# Reshaping a nanobody against a DUF1488 protein

A phenylalanine sits on a strand of the target, a DUF1488 family protein from Pseudomonadota. Around it lie aliphatic side chains and a lysine, with a short loop and helix nearby. A script changed a nanobody bound at this site, and each variant was compared with the working design, the best so far. The structures and outcomes all came from computation, with nothing measured in a lab.

Target sequence: MIEPNQTAFILKVTRPDEAELSGQLVIFYAAITSSEEEALAIVRRAVKADAAVEPTGVRLSQQTASALVLEAGLARAL

Starting nanobody: QVQLQESGGGLVQAGGSLRLSCAASGSISRNELRGWYRQAPGKQREFVAISIGAVTDYAGSVKGRFTISRDNAKNTVYLQMNSLEPEDTAVYYCNVDNASGAYWGQGTQVTVSA

Computed backbone of the complex, before any changes:
């Protein structure tokens, strides 16, 4: 259940990957929490240390976040 | 570098429909955030629609009227705009965020007359 003061922040995770043409793999994560700063912390704990985590400025509506069965406090790769 | 080209804007009467296109070329990766934003005169740019993988989402003001879709073979994203209202009048921008960076198109004007 997503609380009214929470939102699904979208974070961009980039890490080195030789299999990719660009040499970089990008994965977008959703994290449901009350602030972008906390969302960054959640995702950083969920990924390897060599990954860069950046905010995208994008947030998913609560309706979409609920339809994806996203859980507060957890990071989900999209 | 990614280049984005919007098209499909124009003048339309209220209640009408338009379909915007955004073709991307250049440094392309398979995992991308694709979005549509708009900016009316005197207002800040606002979110309209987003596509990330199988997930789509919309601003509340356009939900049910606008649909974002993708044609990956053409590296093009669309915004189907139905039941247009004068308050939808704005310059519409497409946006890509991928492994090479974040990019914006130059915009296409949509004008909805009463």
């Amino acid at each position: 259940m997503i609380e009214p003061n929470q939102t699904a922040f979208i974070l961009k995770v980039t890490r080195p990957d030789e299999a990719e043409l660009s040499g970089q793999l990008v994965i977008f994560y959703a994290a449901i929490t009350s602030s972008e700063e906390e969302a960054l912390a959640i995702v950083r704990r969920a990924v390897k240390a060599d990954a860069a985590v950046e905010p995208t400025g994008v947030r998913l509506s609560q309706q979409t976040a609920s339809a994806l069965v996203l859980e507060a406090g957890l990071a989900r790769a999209l | 570098q990614v280049q984005l080209q919007e098209s499909g804007g124009g003048l339309v009467q209220a209640g009408g429909s338009l379909r915007l296109s955004c073709a991307a070329s250049g440094s392309i990766s398979r995992n991308e955030l694709r979005g549509w934003y708009r900016q009316a005169p005197g207002k800040q740019r606002e979110f309209v629609a987003i596509s990330i993988g199988a997930v789509t989402d919309y601003a509340g003001s356009v939900k049910g009227r606008f649909t974002i879709s993708r044609d990956n073979a053409k590296n093009t994203v669309y915004l189907q705009m139905n039941s247009l209202e004068p308050e939808d009048t704005a310059v519409y921008y497409c946006n890509v965020d991928n492994a090479s960076g974040a990019y914006w198109g130059q915009g296409t004007q949509v004008t909805v007359s009463a």

Numbering runs sequentially along each chain, without an antibody scheme, and every change is in the binder.

In the starting model, the binder's L33, I52 and D97 surrounded that phenylalanine, target F28. D97 also formed a salt bridge with target K12, while D57 in CDR2 hydrogen-bonded to target S61 and T64.

## V55F + D97H

The outcome of V55F + D97H was no real change in predicted binding. In CDR2, F55 kept valine's contact with target L68 and added L78. In CDR3, H97 gave up the salt bridge to target K12 and lay against F28 and T56. Either the changes offset each other or neither mattered much, and neither was kept.

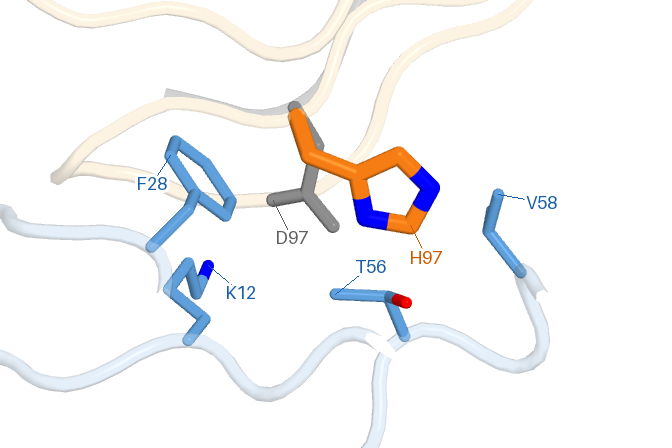
D97H beside target K12, F28, T56 and V58, with the old side chain gray, the new one orange and target residues blue. These views use one predicted model apiece and draw its polar contacts as dashes; the discussion ignores those that don't recur across predictions.

## E32A + N98T

With E32A + N98T, the modelled interaction was reinforced, and this became the working design. Position 32 in CDR1 still only grazed target F28, and position 98 kept its backbone hydrogen bond to K12. Binder A99 gained target Q24, but R30 lost its salt bridge to target E20, and L33 lost target T56 and V58. These contacts do not explain the gain.

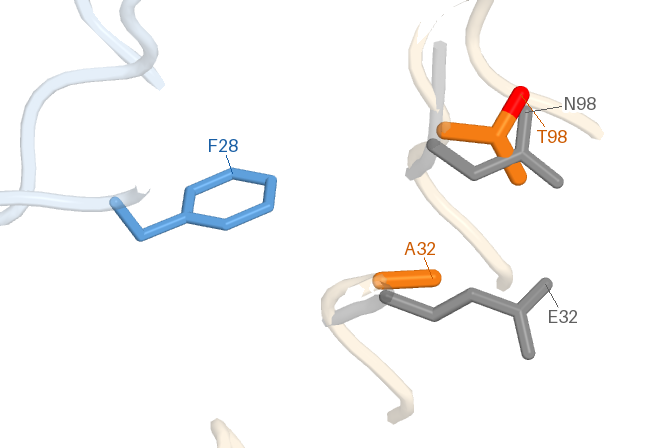
N98T and E32A with target F28.

## L33R + D97Y

Scoring L33R + D97Y suggested much poorer binding, with no reliable pose. L33 in CDR1 and D97 had both rested against target F28. Arginine may have put a charge on a greasy surface, or tyrosine may have crowded it. Both changes were dropped.

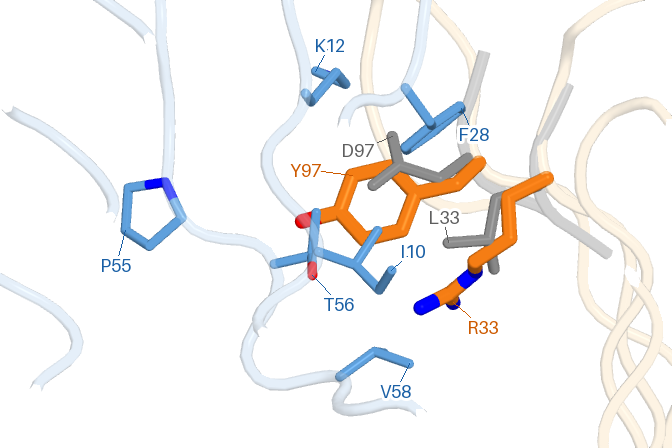
D97Y and L33R near target I10, K12, F28, T56 and V58.

## V55M + G101D

The predicted outcome of V55M + G101D was a large loss of binding, so the working design stood. M55 left target L68 for L60 and T64, which binder D57 also touched. In CDR3, D101 merely brushed target K12, as glycine had, so its charge earned no salt bridge. Either change could have been responsible.

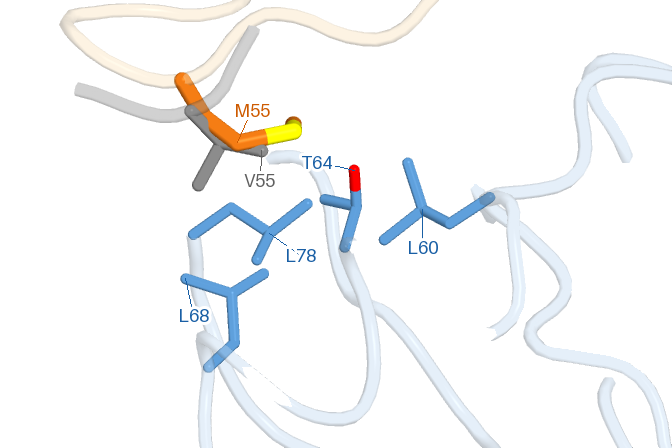
V55M among target L60, T64, L68 and L78.

## S27G + D57G + D97H + T98N

Due to S27G + D57G + D97H + T98N, the modelled interaction was severely undermined, and the set was discarded. No dependable pose emerged. H97 and N98 had appeared in workable designs, and S27 hardly reached target L21. That made D57G the likeliest cause, since glycine has no side chain to hydrogen-bond with target S61 and T64.

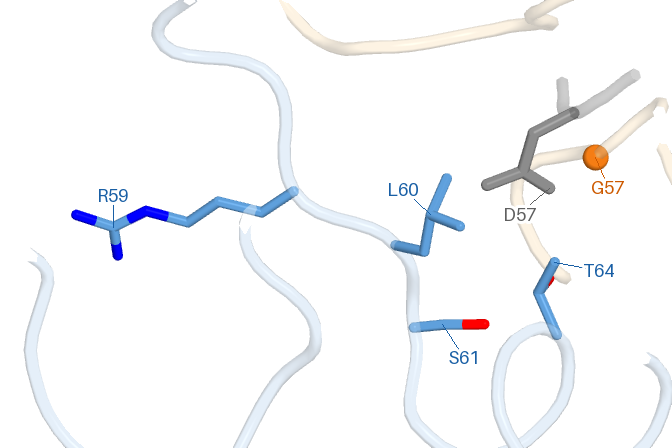
D57G beside target R59, L60, S61 and T64.

## S27E + L33F + I50V + T98V

Scoring S27E + L33F + I50V + T98V suggested poorer binding, and none was retained. F33 touched target V58 as well as F28, but the shorter V50 in CDR2 lost its hold on V58. E27 made no lasting contact, and V98 preserved the backbone bond to target K12. Shortening position 50 was a plausible cost.

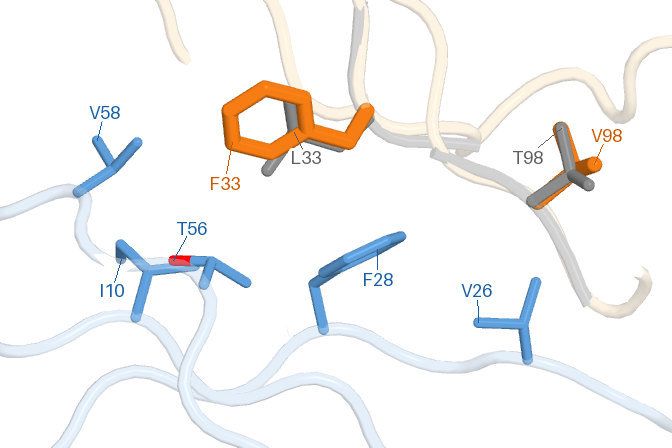
L33F and T98V with target I10, V26, F28, T56 and V58.

## T56Q + A99Y

The outcome of T56Q + A99Y was essentially unchanged predicted binding. Binder position 56 stayed at the fringe of target T64. Y99 in CDR3 kept alanine's contacts with target Q24 and V26 and extended to S22. This edge apparently had room for a ring without rewarding it, and the pair was left behind.

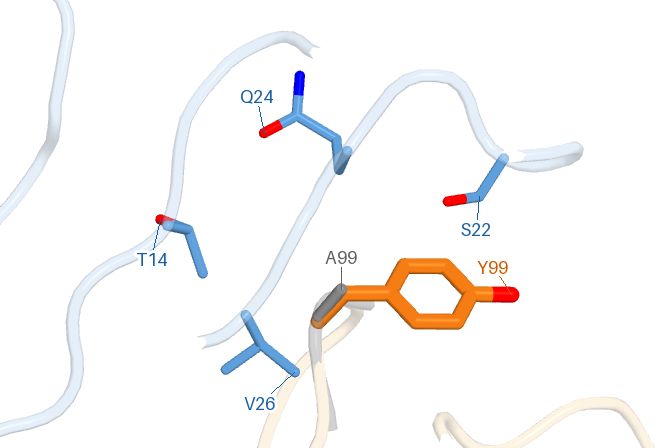
A99Y near target T14, S22, Q24 and V26.

## S27D + D97S

Under S27D + D97S, the modelled interaction was undisturbed, and the working design stayed. S97 replaced the salt bridge to target K12 with a hydrogen bond and still touched F28, while D27 remained marginal. Binder L33 regained target T56, and V55 lost L68. Again, the charge at 97 looked dispensable.

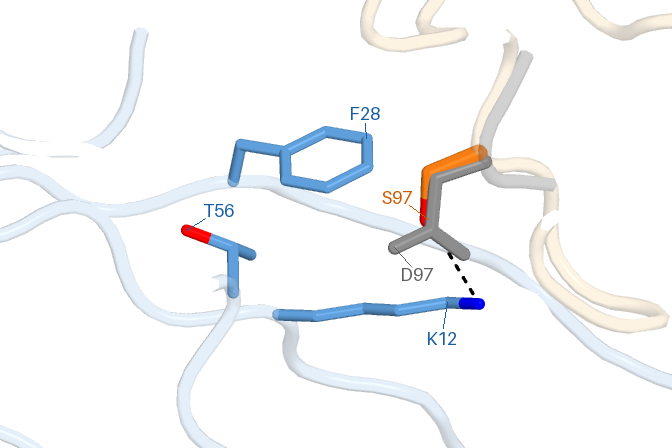
D97S with target K12, F28 and T56.

## N31F + D57N

Scoring N31F + D57N suggested far poorer binding, and both were rejected. N31 in CDR1 had hydrogen-bonded to the backbone of target V26, and D57 to S61 and T64. Neither replacement held a steady contact. The pose shifted, and binder I52 lost target I10 and L78. Asparagine resembles aspartate in shape but is uncharged and swaps an acceptor oxygen for a donor group, which may suit this spot poorly.

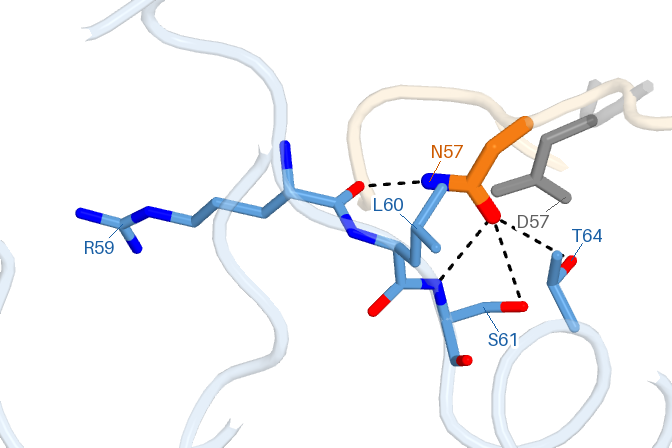
D57N beside target R59, L60, S61 and T64.

## N31W + I50W

The predicted outcome of N31W + I50W was a loss of binding, so neither advanced. W31 forfeited the hydrogen bond to target V26 and only skimmed the surface. W50 reached beyond target V58 to I10 and L60, while binder D57 lost L60. The large ring may have gained its contacts at a neighbor's expense.

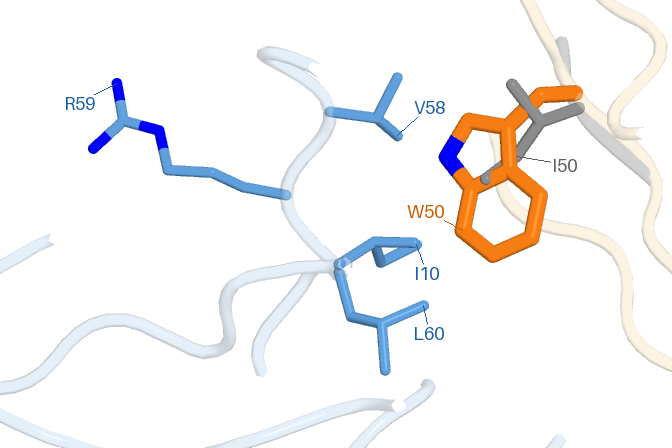
I50W among target I10, V58, R59 and L60.

## D57N + G101E

With D57N + G101E, the modelled interaction was badly weakened, and the pair was set aside. There was no trustworthy pose to inspect. Losing the aspartate's hold on target S61 and T64 again seemed a likely cause, though the earlier variant with an acid at 101 had also fared badly.

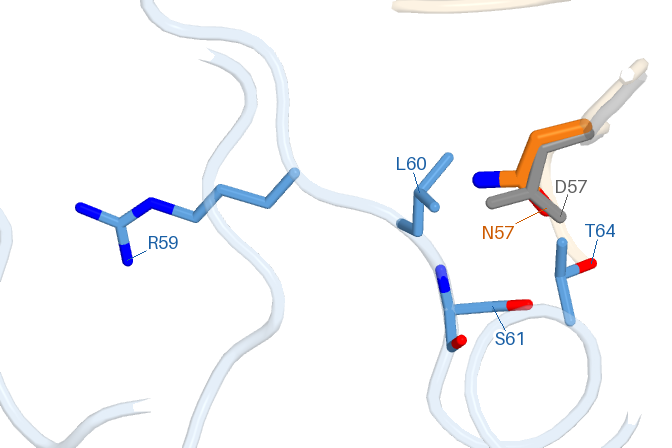
D57N, with the variant laid onto the earlier pose, near target R59, L60, S61 and T64.

## I28V + N31G + L33M + S100T

Scoring I28V + N31G + L33M + S100T suggested better binding, and all were carried forward. Where leucine had touched only target F28, the longer, flexible M33 also reached target T56 and V58. G31 surrendered the hydrogen bond to target V26, evidently an affordable loss. Binder V28 stayed off the interface, and T100 grazed target S22. Methionine's fit was a plausible explanation, but it was not tested alone.

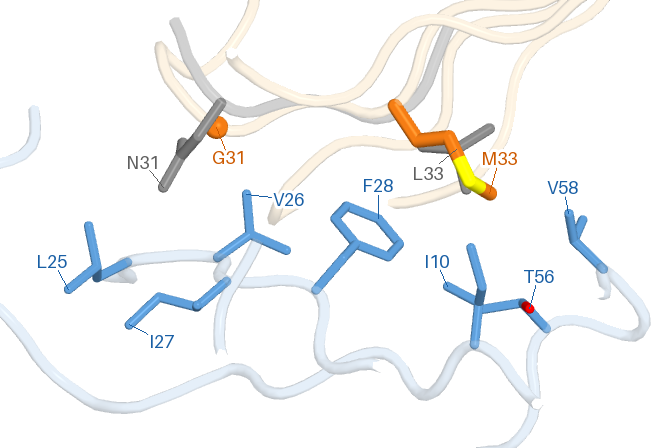
L33M and N31G with target I10, V26, F28, T56 and V58.

## I52E + V55L + T98S + A99L

The outcome of I52E + V55L + T98S + A99L was a steep loss of predicted binding, with no credible pose, and nothing was kept. I52 in CDR2 had nestled against target I10, F28 and L78. Burying glutamate among those nonpolar side chains would be costly, making it a stronger suspect than the milder changes at 55, 98 and 99.

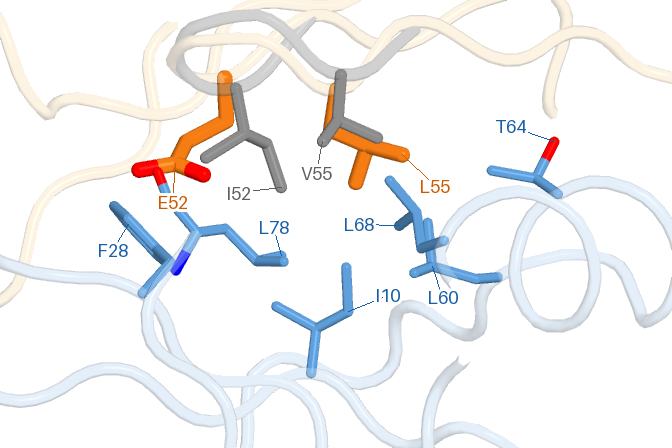
V55L and I52E, with the variant laid onto the earlier pose, near target I10, F28, L68 and L78.

## D57F + T98E

Due to D57F + T98E, the modelled interaction was heavily undermined, and both were dropped. F57 lay against target L60, T64, L68 and L78 but could not form aspartate's hydrogen bonds. E98 retained the backbone bond to target K12. Binder M33, I52 and K63 lost target V58, I10 and Q63, respectively. Hydrophobic bulk seemed a poor substitute for the polar network.

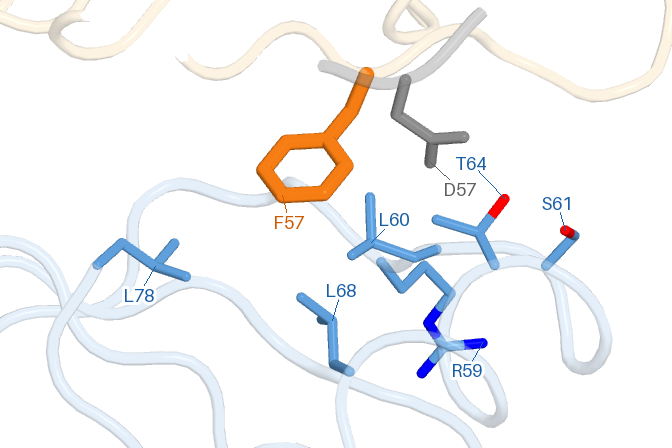
D57F among target L60, S61, T64, L68 and L78.

## A32D + I52V

Scoring A32D + I52V suggested unchanged binding, so the working design remained. D32, like alanine, barely met the target. V52 kept target F28 and L78 but fell short of I10, which binder M33 picked up. The hydrophobic cluster appeared able to absorb a small trim.

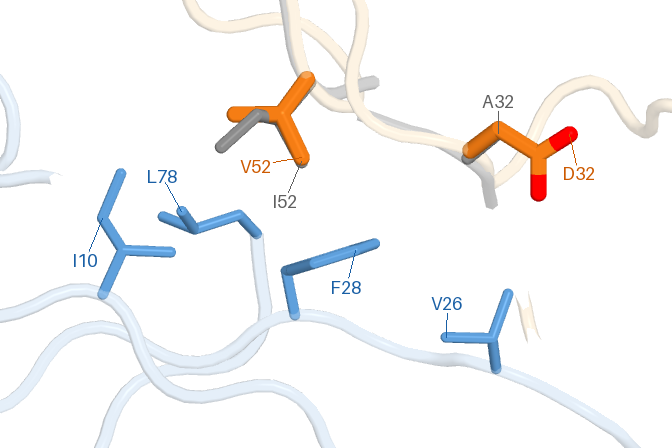
I52V and A32D with target I10, V26, F28 and L78.

## R34W + A102N

The outcome of R34W + A102N was a gain in predicted binding, making this the working design. Neither position, in CDR1 and CDR3 respectively, contacted the target steadily before or after. Binder M33 added target I10. An indirect effect on loop shape was possible, but the contacts left the cause open.

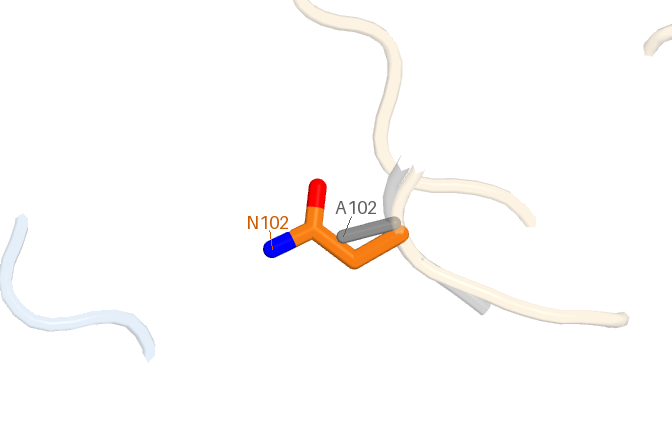
A102N, with no target residue close enough to be drawn.

## S27N + R30F + G31D + D57N

With S27N + R30F + G31D + D57N, the modelled interaction deteriorated sharply, and the set was abandoned. The pose moved, and N57 ended up on target L78, away from S61 and T64. R30 had by then recovered its salt bridge to target E20, which F30 removed. N27 made no stable contact, and D31 drifted toward target T56 and V58. The result fitted the earlier trouble at 57.

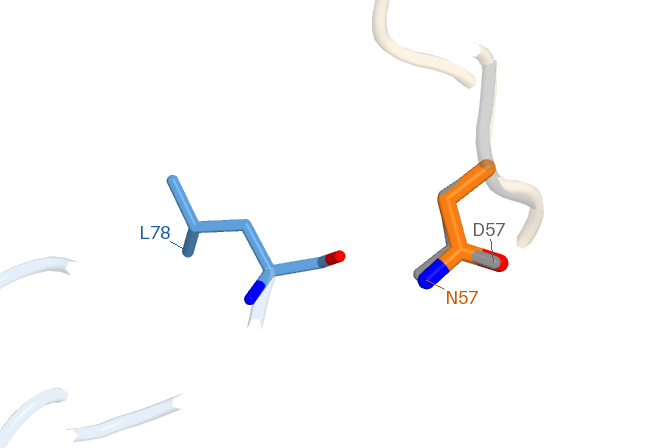
D57N near target L78, with the old binder laid onto the new pose.

## R30S + I52V + D97L + G101A

Scoring R30S + I52V + D97L + G101A suggested about the same binding, and none was adopted. The salt bridges to target E20 and K12 both vanished, though L97 lay against target K12, F28 and T56. V52 retained only F28, and A101 lost touch with the target. Binder V55 gained target L78, and A99 gained a backbone bond to K12, perhaps compensating.

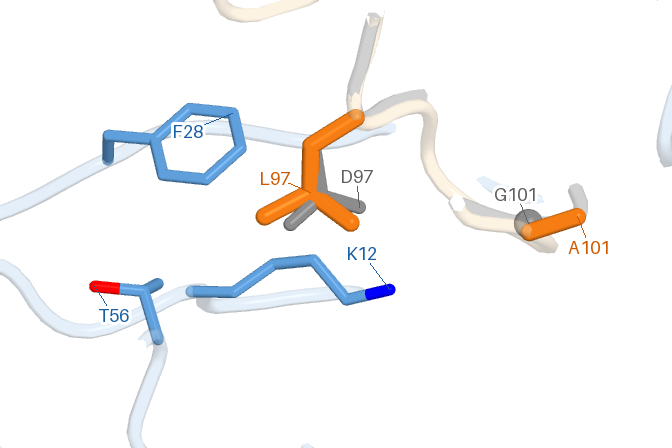
D97L and G101A with target K12, F28 and T56.

## M33F + I50V + D57H + G101W

The predicted outcome of M33F + I50V + D57H + G101W was a major loss of binding, so the working design held. No convincing pose remained. The changes replaced side chains that had covered target I10, F28 and V58, removed the aspartate facing S61 and T64, and added bulk near K12. Their effects could not be separated.

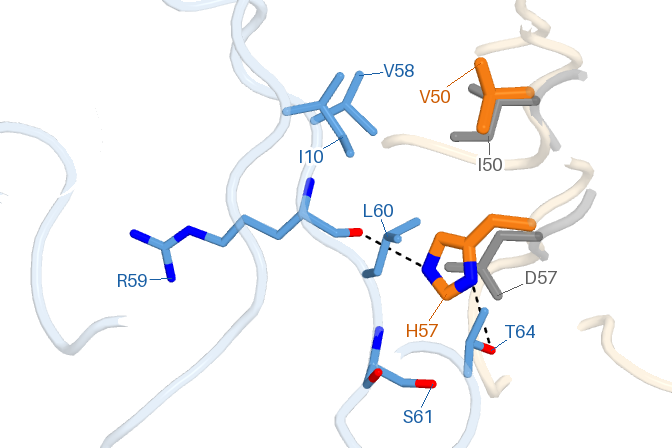
D57H and I50V near target I10, V58, L60, S61 and T64.

## What this target wants

The best design combined E32A + N98T, I28V + N31G + L33M + S100T, and R34W + A102N. Its predicted binding was far better than the start's, with a confidently modelled interface.

Final nanobody: QVQLQESGGGLVQAGGSLRLSCAASGSVSRGAMWGWYRQAPGKQREFVAISIGAVTDYAGSVKGRFTISRDNAKNTVYLQMNSLEPEDTAVYYCNVDTATGNYWGQGTQVTVSA

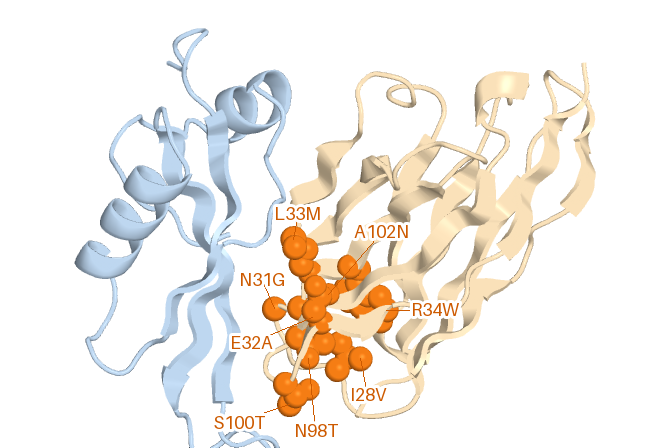
The final complex, with the target pale blue, the binder pale orange and side chains that differ from the start as orange spheres.

The predictions favored aspartate at binder position 57, hydrogen-bonding to target S61 and T64. Every variant that replaced it fared far worse, even with asparagine, although each carried other changes too.

They also favored moderately sized nonpolar side chains over target I10, F28, V58 and L78: methionine at binder position 33, isoleucine at 50, and isoleucine or valine at 52. Charges at 33 or 52 appeared only in variants that scored far lower, and aromatic rings at 33 or 50 only in losing ones.

The edges were more permissive. Binder position 98 bonded to target K12 through its backbone, 97 accepted histidine, serine or leucine, and the salt bridges to target K12 and E20 looked optional. On this evidence, the predictions favor keeping positions 31 and 101 small, and avoiding bulk that adds contacts while disturbing the hydrophobic cluster or D57.